# Antibody edits at an interface with ribosomal protein bL21

The target was the large ribosomal subunit protein bL21.

Target sequence: MYAVFQSGGKQHRVAEGQTVRLEKIEVAPGESVEFGDILMVSNGEDVKIGTPFVSGGKVTAEVVTHGRGEKVKIVKFRRRKHSRTQMGHRQWFTEVKITGISA

Starting antibody Fv, numbered sequentially along each chain: VH: QVQLQQSGAELVRPGASVTLSCKASGYDFIEYYVHWVKQTPVHGLEWIGTISLKQSFRAYNQKFKGKAILTAGKSSSTAYMELRSLTSEDSAVYYCTGKQDDEEYWGQGTLVTVSA VL: DVVMTQTPLSLPVSLGDQASISCRSSQSLDSSDGNTELHWYLQKPGQSPNLLIYKVSNRASGVPDRFSGSGSGTDFTLKISRVEAEDLGVYFCSQSNKSPPTFGGGTKLEIK

Modelled complex:
């Protein structure tokens, strides 16, 4: 059984027990969250397609941790001095474990 | 500038349901979260749950799961909390609150009284 | 749940006194993301809570500099260097590092 849900303008295909990285959700680790914008749910040959969302569709997940992604190195071409400037940008993410899919 | 205006006091019977509202003005309701908090003399302040329209999720304190249902209307800039199967334990002041740019805003509170 | 214990429960003061309020969490609020989500609120009589201090030590907009916060791990303190009449009310600490977010039981700051 799997579902596709929409969160933050992105679509996520998930199954129960799967760990998924999302854009940071400002909810403490251990918290259960419910996503209601379900584009589809598939249970073998029983497929429900939303118009745009599946009525009564829900994906539940538990927040596992928050973290930062890989550093994005920014190179400055106009260097005036011999300076060791380390410039890293990291995008925050939230890792969640899918605990349930229903429709 | 920012205001969270809550609906008025409710006097309701045990077993009924009630829906409280929280209307935002000057607050970017779509981009930010709305939290709900219960206050009683016995238990103090308790977080009920959070709703986000941007990220399309709801989160509930386990204690209030099944008791409270959070929804929101984008076009009306209004968050809603339904309290189901009311008992005397649900008599409280209920607040909505939200954060924008390191500022936190609280509604004025809604008193709910459950009386036979 | 993380229990937030405030001491004292009641703090009688004279205007102009220094006041100190303690908040202890039952678990460390240190976080892998480097944020300690420990906040302080003041609820004046007949009003909703208002944020005073966020993330341990940052004053919210419009909060006078006589208010300061400090601490780490499990032990946190709010200090008021010179109490004024507008500071009277109930002070709450809160944490949102761990689920569910929880609040302290409150400290009532009142006139002797």
């Amino acid at each position: 059984m799997y579902a596709v849900f929409q969160s933050g303008g992105k679509q996520h295909r998930v199954a129960e027990g799967q760990t998924v990285r999302l854009e940071k959700i400002e909810v403490a680790p251990g918290e259960s969250v419910e996503f209601g914008d379900i584009l589809m749910v598939s249970n073998g040959e029983d497929v429900k397609i939303g118009t745009p969302f599946v009525s009564g569709g829900k994906v539940t997940a538990e927040v596992v941790t928050h973290g930062r992604g890989e550093k994005v190195k920014i190179v400055k071409f106009r260097r005036r001095k011999h300076s060791r400037t380390q410039m890293g940008h990291r995008q925050w993410f939230t890792e969640v474990k899918i605990t349930g899919i229903s429709a | 500038q920012v205001q969270l205006q809550q609906s008025g006091a409710e006097l309701v019977r045990p077993g009924a349901s009630v829906t409280l509202s929280c209307k935002a003005s000057g607050y970017d309701f779509i981009e930010y979260y709305v939290h709900w908090v219960k206050q009683t003399p016995v238990h103090g302040l308790e977080w009920i749950g959070t709703i986000s329209l941007k990220q399309s999720f709801r989160a509930y304190n386990q204690k209030f799961k099944g008791k409270a249902i959070l929804t929101a209307g984008k076009s009306s800039s209004t968050a809603y909390m339904e309290l189901r199967s009311l008992t005397s334990e649900d008599s409280a002041v209920y607040y909505c609150t939200g954060k924008q740019d390191d500022e936190e805003y609280w509604g004025q509170g809604t008193l709910v009284t459950v009386s036979a | 749940d993380v229990v937030m214990t405030q001491t004292p429960l009641s703090l009688p003061v004279s205007l102009g006194d220094q006041a100190s309020i303690s908040c202890r969490s039952s678990q460390s609020l240190d976080s892998s993301d480097g944020n300690t989500e420990l906040h302080w609120y003041l609820q004046k009589p007949g009003q909703s809570p208002n944020l005073l201090i966020y993330k341990v030590s940052n004053r919210a907009s419009g909060v006078p500099d006589r208010f300061s916060g400090s601490g780490s791990g499990t032990d946190f303190t709010l200090k008021i260097s010179r109490v004024e009449a507008e500071d009277l009310g109930v002070y709450f600490c809160s944490q949102s590092n761990k689920s569910p977010p929880t609040f302290g039981g409150g400290t009532k700051l009142e006139i002797k």

All structures and binding effects described here were computed, not measured.

(1) Judged against the starting design, heavy Arg58Leu conferred no predicted change in binding. This CDR-H2 residue formed a backbone-to-backbone hydrogen bond with target Glu34, which leucine supplied as readily as arginine. Elsewhere, light Pro101 gained contact with target Ala28, and heavy Tyr33 lost its hydrogen bond to the target Glu26 backbone. The starting design remained the current lead.

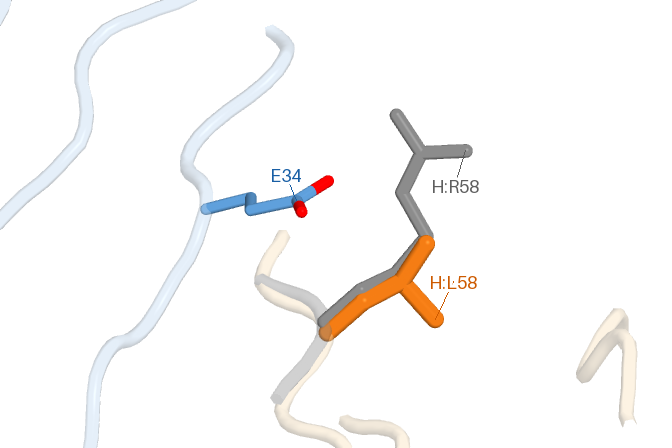
Heavy Arg58Leu beside target Glu34, with the old side chain gray, the new one orange and the target blue. Each close-up shows one of several predicted models, with close polar atoms joined by dashes; the text goes by what most predictions agree on, which may be fewer bonds.

(2) The complex bearing heavy Ser56Trp was predicted to be far looser than that of the current lead. The CDR-H2 serine had rested against target Asp37 and hydrogen-bonded to it, whereas the tryptophan mutant could not be placed reliably. A bulky indole may not fit this polar site, but no dependable contacts were available to confirm that. The edit was dropped.

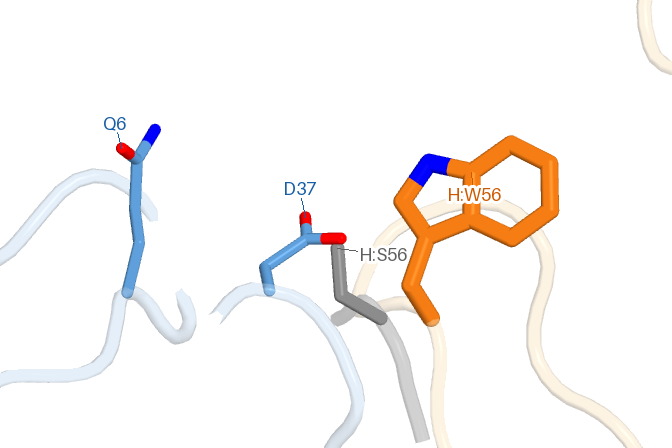
Heavy Ser56Trp with target Gln6 and Asp37.

(3) The predicted effect of light Asp33Phe on binding was unfavorable. In CDR-L1, aspartate had lain against target Trp92, but phenylalanine only grazed that residue and target Thr65, His66 and Gly67. The salt bridge from heavy Lys65 to target Glu34 also disappeared. The larger ring apparently found no snug seat and was not kept.

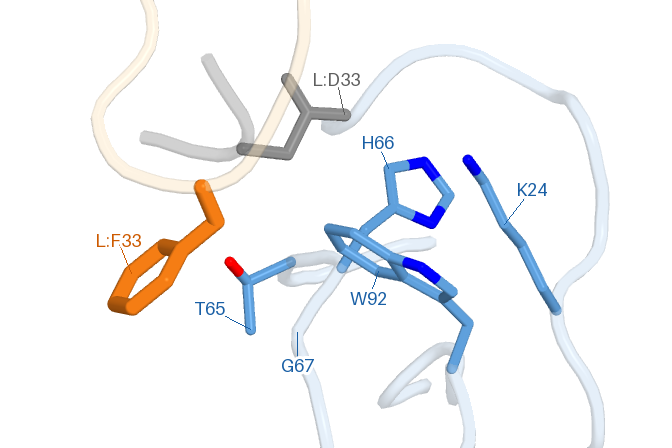
Light Asp33Phe with target Lys24, Thr65, His66, Gly67 and Trp92.

(4) Light Ser99Ala, when modelled, helped binding. This CDR-L3 position kept its backbone hydrogen bond with target Pro29 and its packing against target Gly30 and Glu31, giving up the serine's hydrogen bond to Glu31. Heavy Ala59 also gained contact with target Val33. The hydroxyl may have contributed little, since a bond to an exposed carboxylate competes with water. This mutant became the current lead.

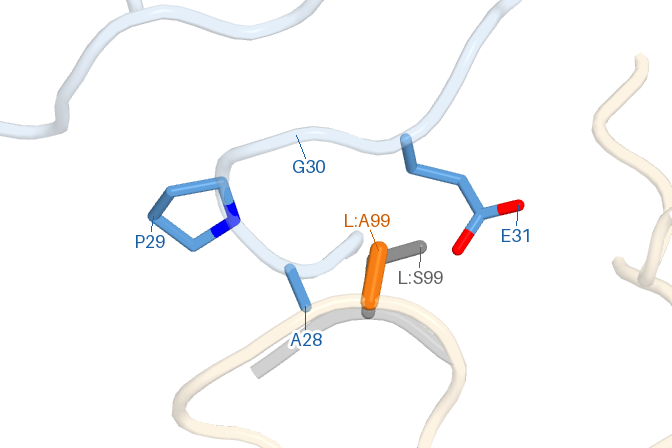
Light Ser99Ala with target Ala28, Pro29, Gly30 and Glu31.

(5) For light Lys98Arg, predicted binding held steady. Both residues merely brushed target Ala28 and Pro29 from CDR-L3, and neither target side chain offered a charged partner. The exchange was not retained.

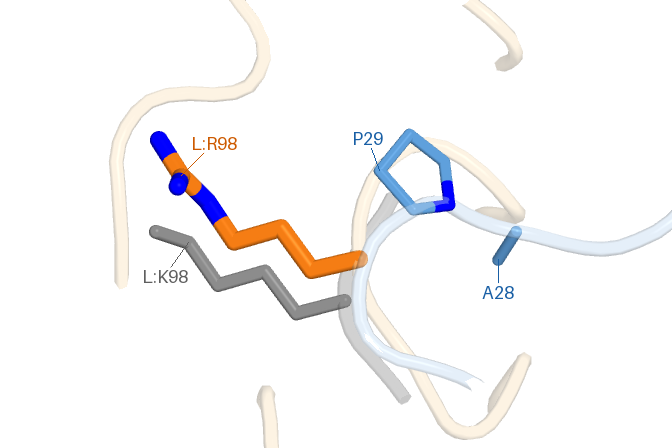
Light Lys98Arg near target Ala28 and Pro29.

(6) With light Asp33Thr, the antibody was expected to grip the target about as well as the current lead did. Aspartate now only skimmed target His66, and threonine skimmed Thr65 and His66. Light Pro101 picked up target Ala28, while heavy Tyr60 left target Glu34. Together with the phenylalanine result, this suggested that size mattered more than charge here. Aspartate stayed.

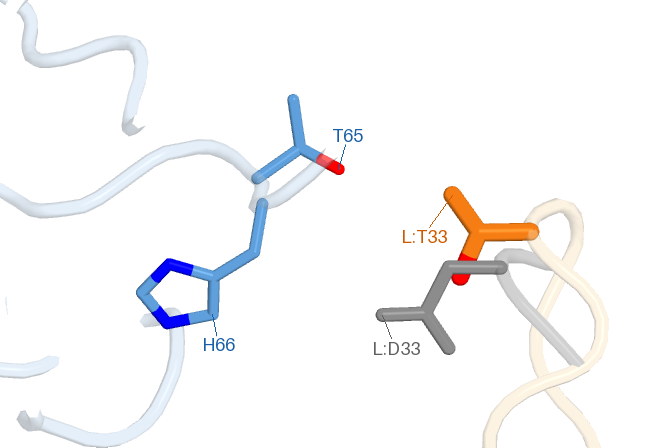
Light Asp33Thr with target Thr65 and His66.

(7) Relative to the current lead, heavy Ser56His diminished predicted binding. Histidine preserved both the packing and the hydrogen bond with target Asp37 and also reached target Gln6, so lost contacts did not explain the decline. The plain setback with histidine and the large one with tryptophan pointed to a preference for a small residue. Serine was retained.

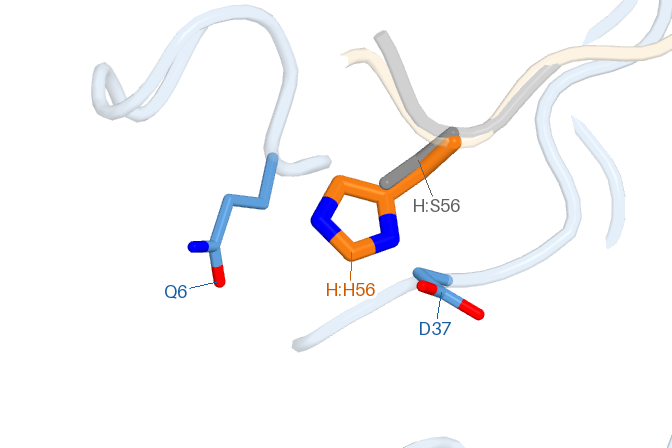
Heavy Ser56His with target Gln6 and Asp37.

(8) The modelled complex with heavy Ala59Arg was likely much looser than the current lead's. The CDR-H2 alanine had sat against target Val27 and Val33; arginine kept Val27 and formed a salt bridge with target Glu31. Heavy Ser56 gained a hydrogen bond to the target Gln6 backbone, but heavy Tyr33 lost one to the target Lys24 backbone. Heavy Trp47 also parted from target Glu31, and heavy Phe57 from target Val33. The long, charged side chain seemed to disrupt a hydrophobic patch at a cost the salt bridge could not repay, and it was discarded.

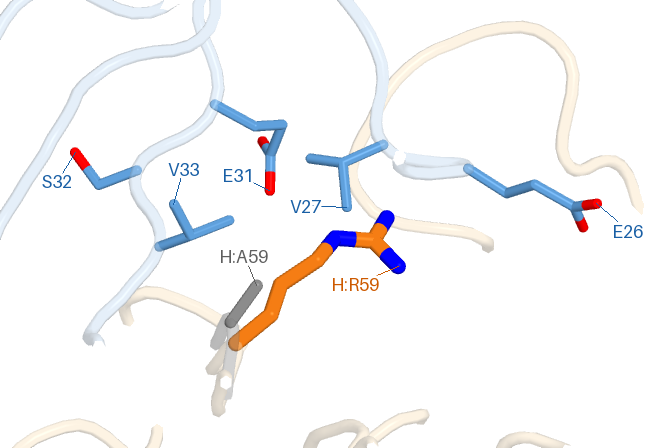
Heavy Ala59Arg with target Glu26, Val27, Glu31, Ser32 and Val33.

(9) Heavy Arg58Leu, now made alongside light Ala99, again had no predicted effect on binding. The backbone bond with target Glu34 persisted, although heavy Phe57 lost contact with target Val33 and heavy Tyr60 with Glu34. Arginine's charge appeared dispensable even beside a glutamate. The current lead was unchanged.

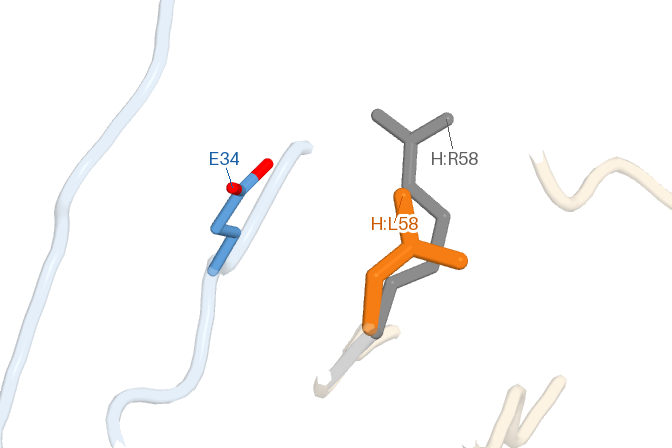
Heavy Arg58Leu next to target Glu34.

(10) Light Pro101Gly neither helped nor hurt computed binding. The CDR-L3 proline had made glancing contact with target Glu31, and glycine made none that lasted. Light Asn35 met target Trp92 and light Glu37 formed a salt bridge with target Lys24, while heavy Tyr60 and Lys65 both released target Glu34. These shifts may have cancelled out, and the edit was set aside.

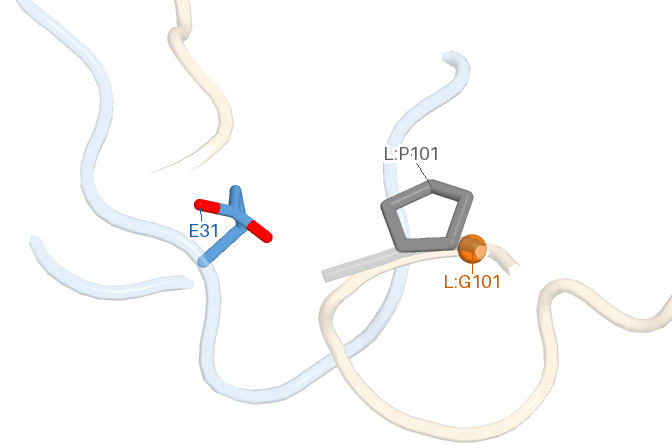
Light Pro101Gly near target Glu31.

(11) For heavy Phe57Leu, predicted binding was higher. The CDR-H2 phenylalanine had contacted target Ile25, Val27, Val33 and Phe35, whereas leucine contacted Ile25 and Phe35. Heavy Ser56, however, gained a backbone-to-backbone hydrogen bond with target Gly36, and light Pro101 met target Ala28. The smaller hydrophobic side chain plausibly let the loop settle closer to the target. This mutant became the current lead.

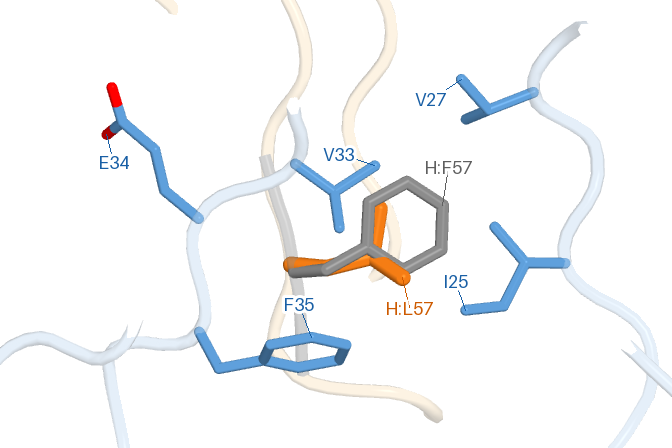
Heavy Phe57Leu with target Ile25, Val27, Val33, Glu34 and Phe35.

(12) With heavy Gln55His, the modelled grip was about the same. This CDR-H2 position kept its backbone hydrogen bond to target Ser7 but traded glutamine's bonds to the target Glu23 and Lys24 backbone for packing against target Ile25. Heavy Tyr33 gained a bond to the target Glu26 backbone, heavy Ala59 left target Val27 and Val33, and heavy Lys65 lost its salt bridge. The trade appeared even and was not adopted.

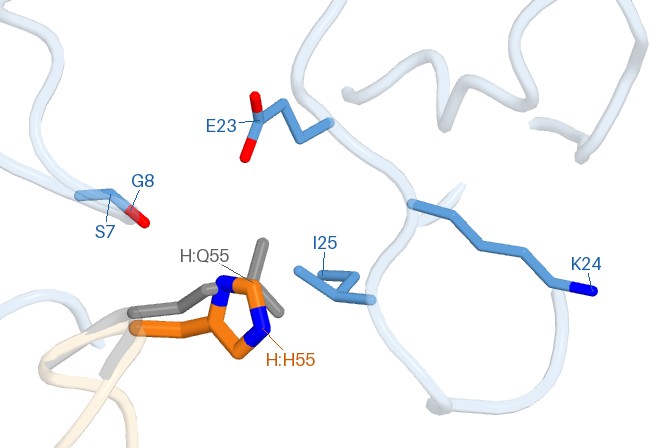
Heavy Gln55His with target Ser7, Gly8, Glu23, Lys24 and Ile25.

(13) Judged against the current lead, heavy Gln55Tyr conferred improved predicted binding. Tyrosine likewise kept the bond to target Ser7 and gave up glutamine's bonds to the target backbone, but it lay across target Gly8, Glu23 and Ile25 and hydrogen-bonded to Glu23. Heavy Tyr33 and Lys65 changed as they had with histidine. The advantage therefore probably came from a broader ring with a hydroxyl at its tip. This mutant became the current lead.

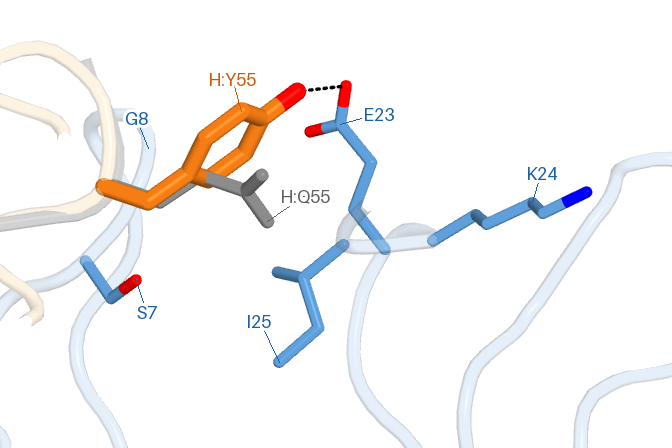
Heavy Gln55Tyr with target Ser7, Gly8, Glu23, Lys24 and Ile25.

(14) The complex carrying light Pro100Leu was predicted to be looser than the current lead's. Proline had only grazed target Glu31, while leucine hydrogen-bonded to it through its backbone NH, a donor that proline lacks. However, light Ala99 lost its packing against target Gly30 and Glu31, and light Asp33 left target His66. Proline may have held CDR-L3 in the shape that seated Ala99, and it remained in place.

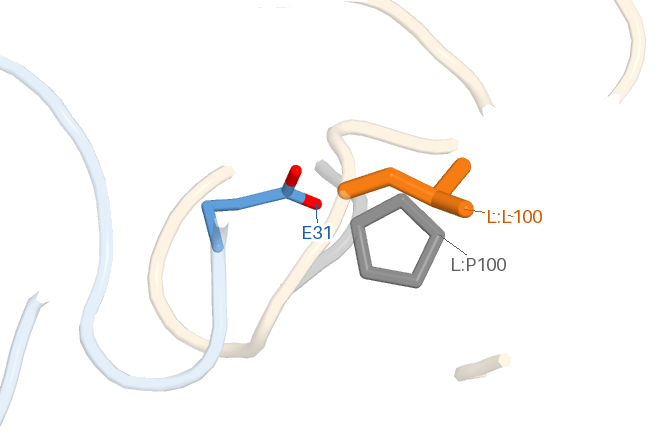
Light Pro100Leu beside target Glu31.

(15) The computed effect of heavy Asp101Gly on binding was null. Neither residue at this CDR-H3 position made lasting contact with the target, which probably explained the indifference. The edit was not carried forward.

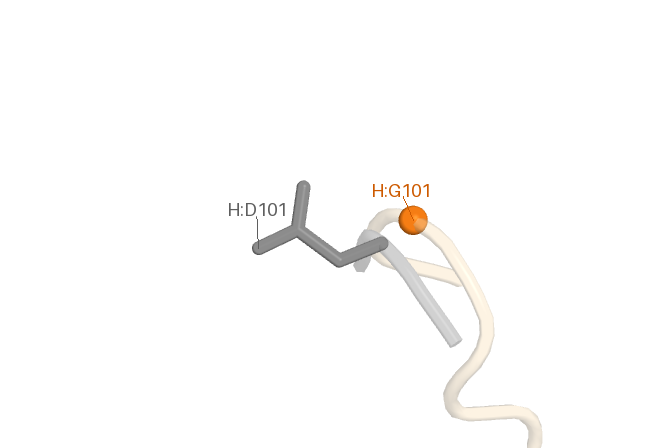
Heavy Asp101Gly, with no target residue close enough to be drawn.

(16) Heavy Arg58Ile left predicted binding essentially unchanged. Isoleucine, like leucine, maintained the backbone bond with target Glu34, and heavy Lys65 regained its salt bridge to that residue without evident benefit. Arginine was kept.

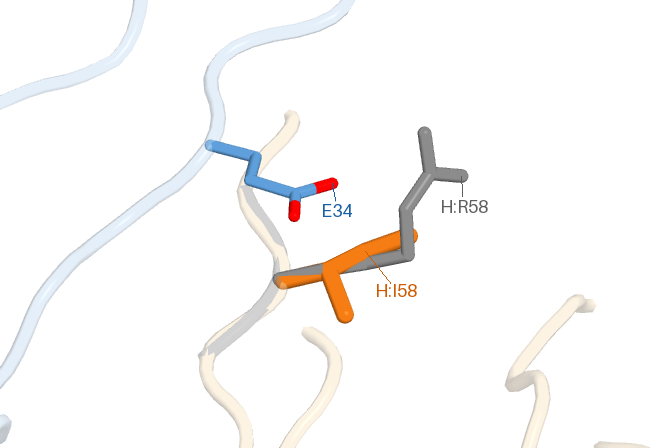
Heavy Arg58Ile beside target Glu34.

The best design overall combined light Ser99Ala with heavy Gln55Tyr/Phe57Leu. It was predicted to bind far better than the starting design, with a confidently modelled interface.

Final sequence: VH: QVQLQQSGAELVRPGASVTLSCKASGYDFIEYYVHWVKQTPVHGLEWIGTISLKYSLRAYNQKFKGKAILTAGKSSSTAYMELRSLTSEDSAVYYCTGKQDDEEYWGQGTLVTVSA VL: DVVMTQTPLSLPVSLGDQASISCRSSQSLDSSDGNTELHWYLQKPGQSPNLLIYKVSNRASGVPDRFSGSGSGTDFTLKISRVEAEDLGVYFCSQSNKAPPTFGGGTKLEIK

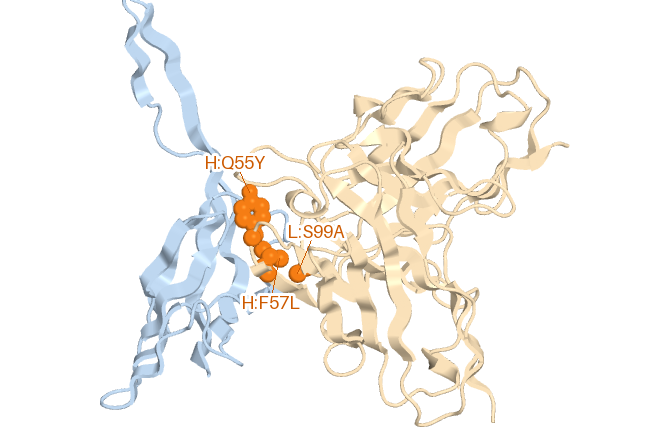
The final complex, with the target pale blue, the binder pale orange and the side chains that differ from the start as orange spheres.

The predictions favored an interface carried by CDR-H2, with backbone hydrogen bonds from heavy Lys54, Tyr55, Ser56 and Arg58 to target Gly8, Ser7, Gly36 and Glu34, respectively. Heavy position 55 did best with a hydroxyl-bearing aromatic ring against target Glu23 and Ile25, and heavy 56 with a small polar residue beside target Asp37. Heavy 57 preferred a medium-sized aliphatic side chain, which in the final model met target Ile25, Val33 and Phe35. Heavy 58 accepted arginine, leucine or isoleucine. On the light chain, alanine at 99 and proline at 100 suited the target stretch from Pro29 to Glu31. Heavy Tyr33 and Trp47 added support but were never varied.

The predictions argued against bulky rings at heavy 56 or light 33, arginine at heavy 59 and leucine in place of light Pro100. Throughout, they favored side chains that fitted the available space over those that added a polar contact at the expense of neighboring packing.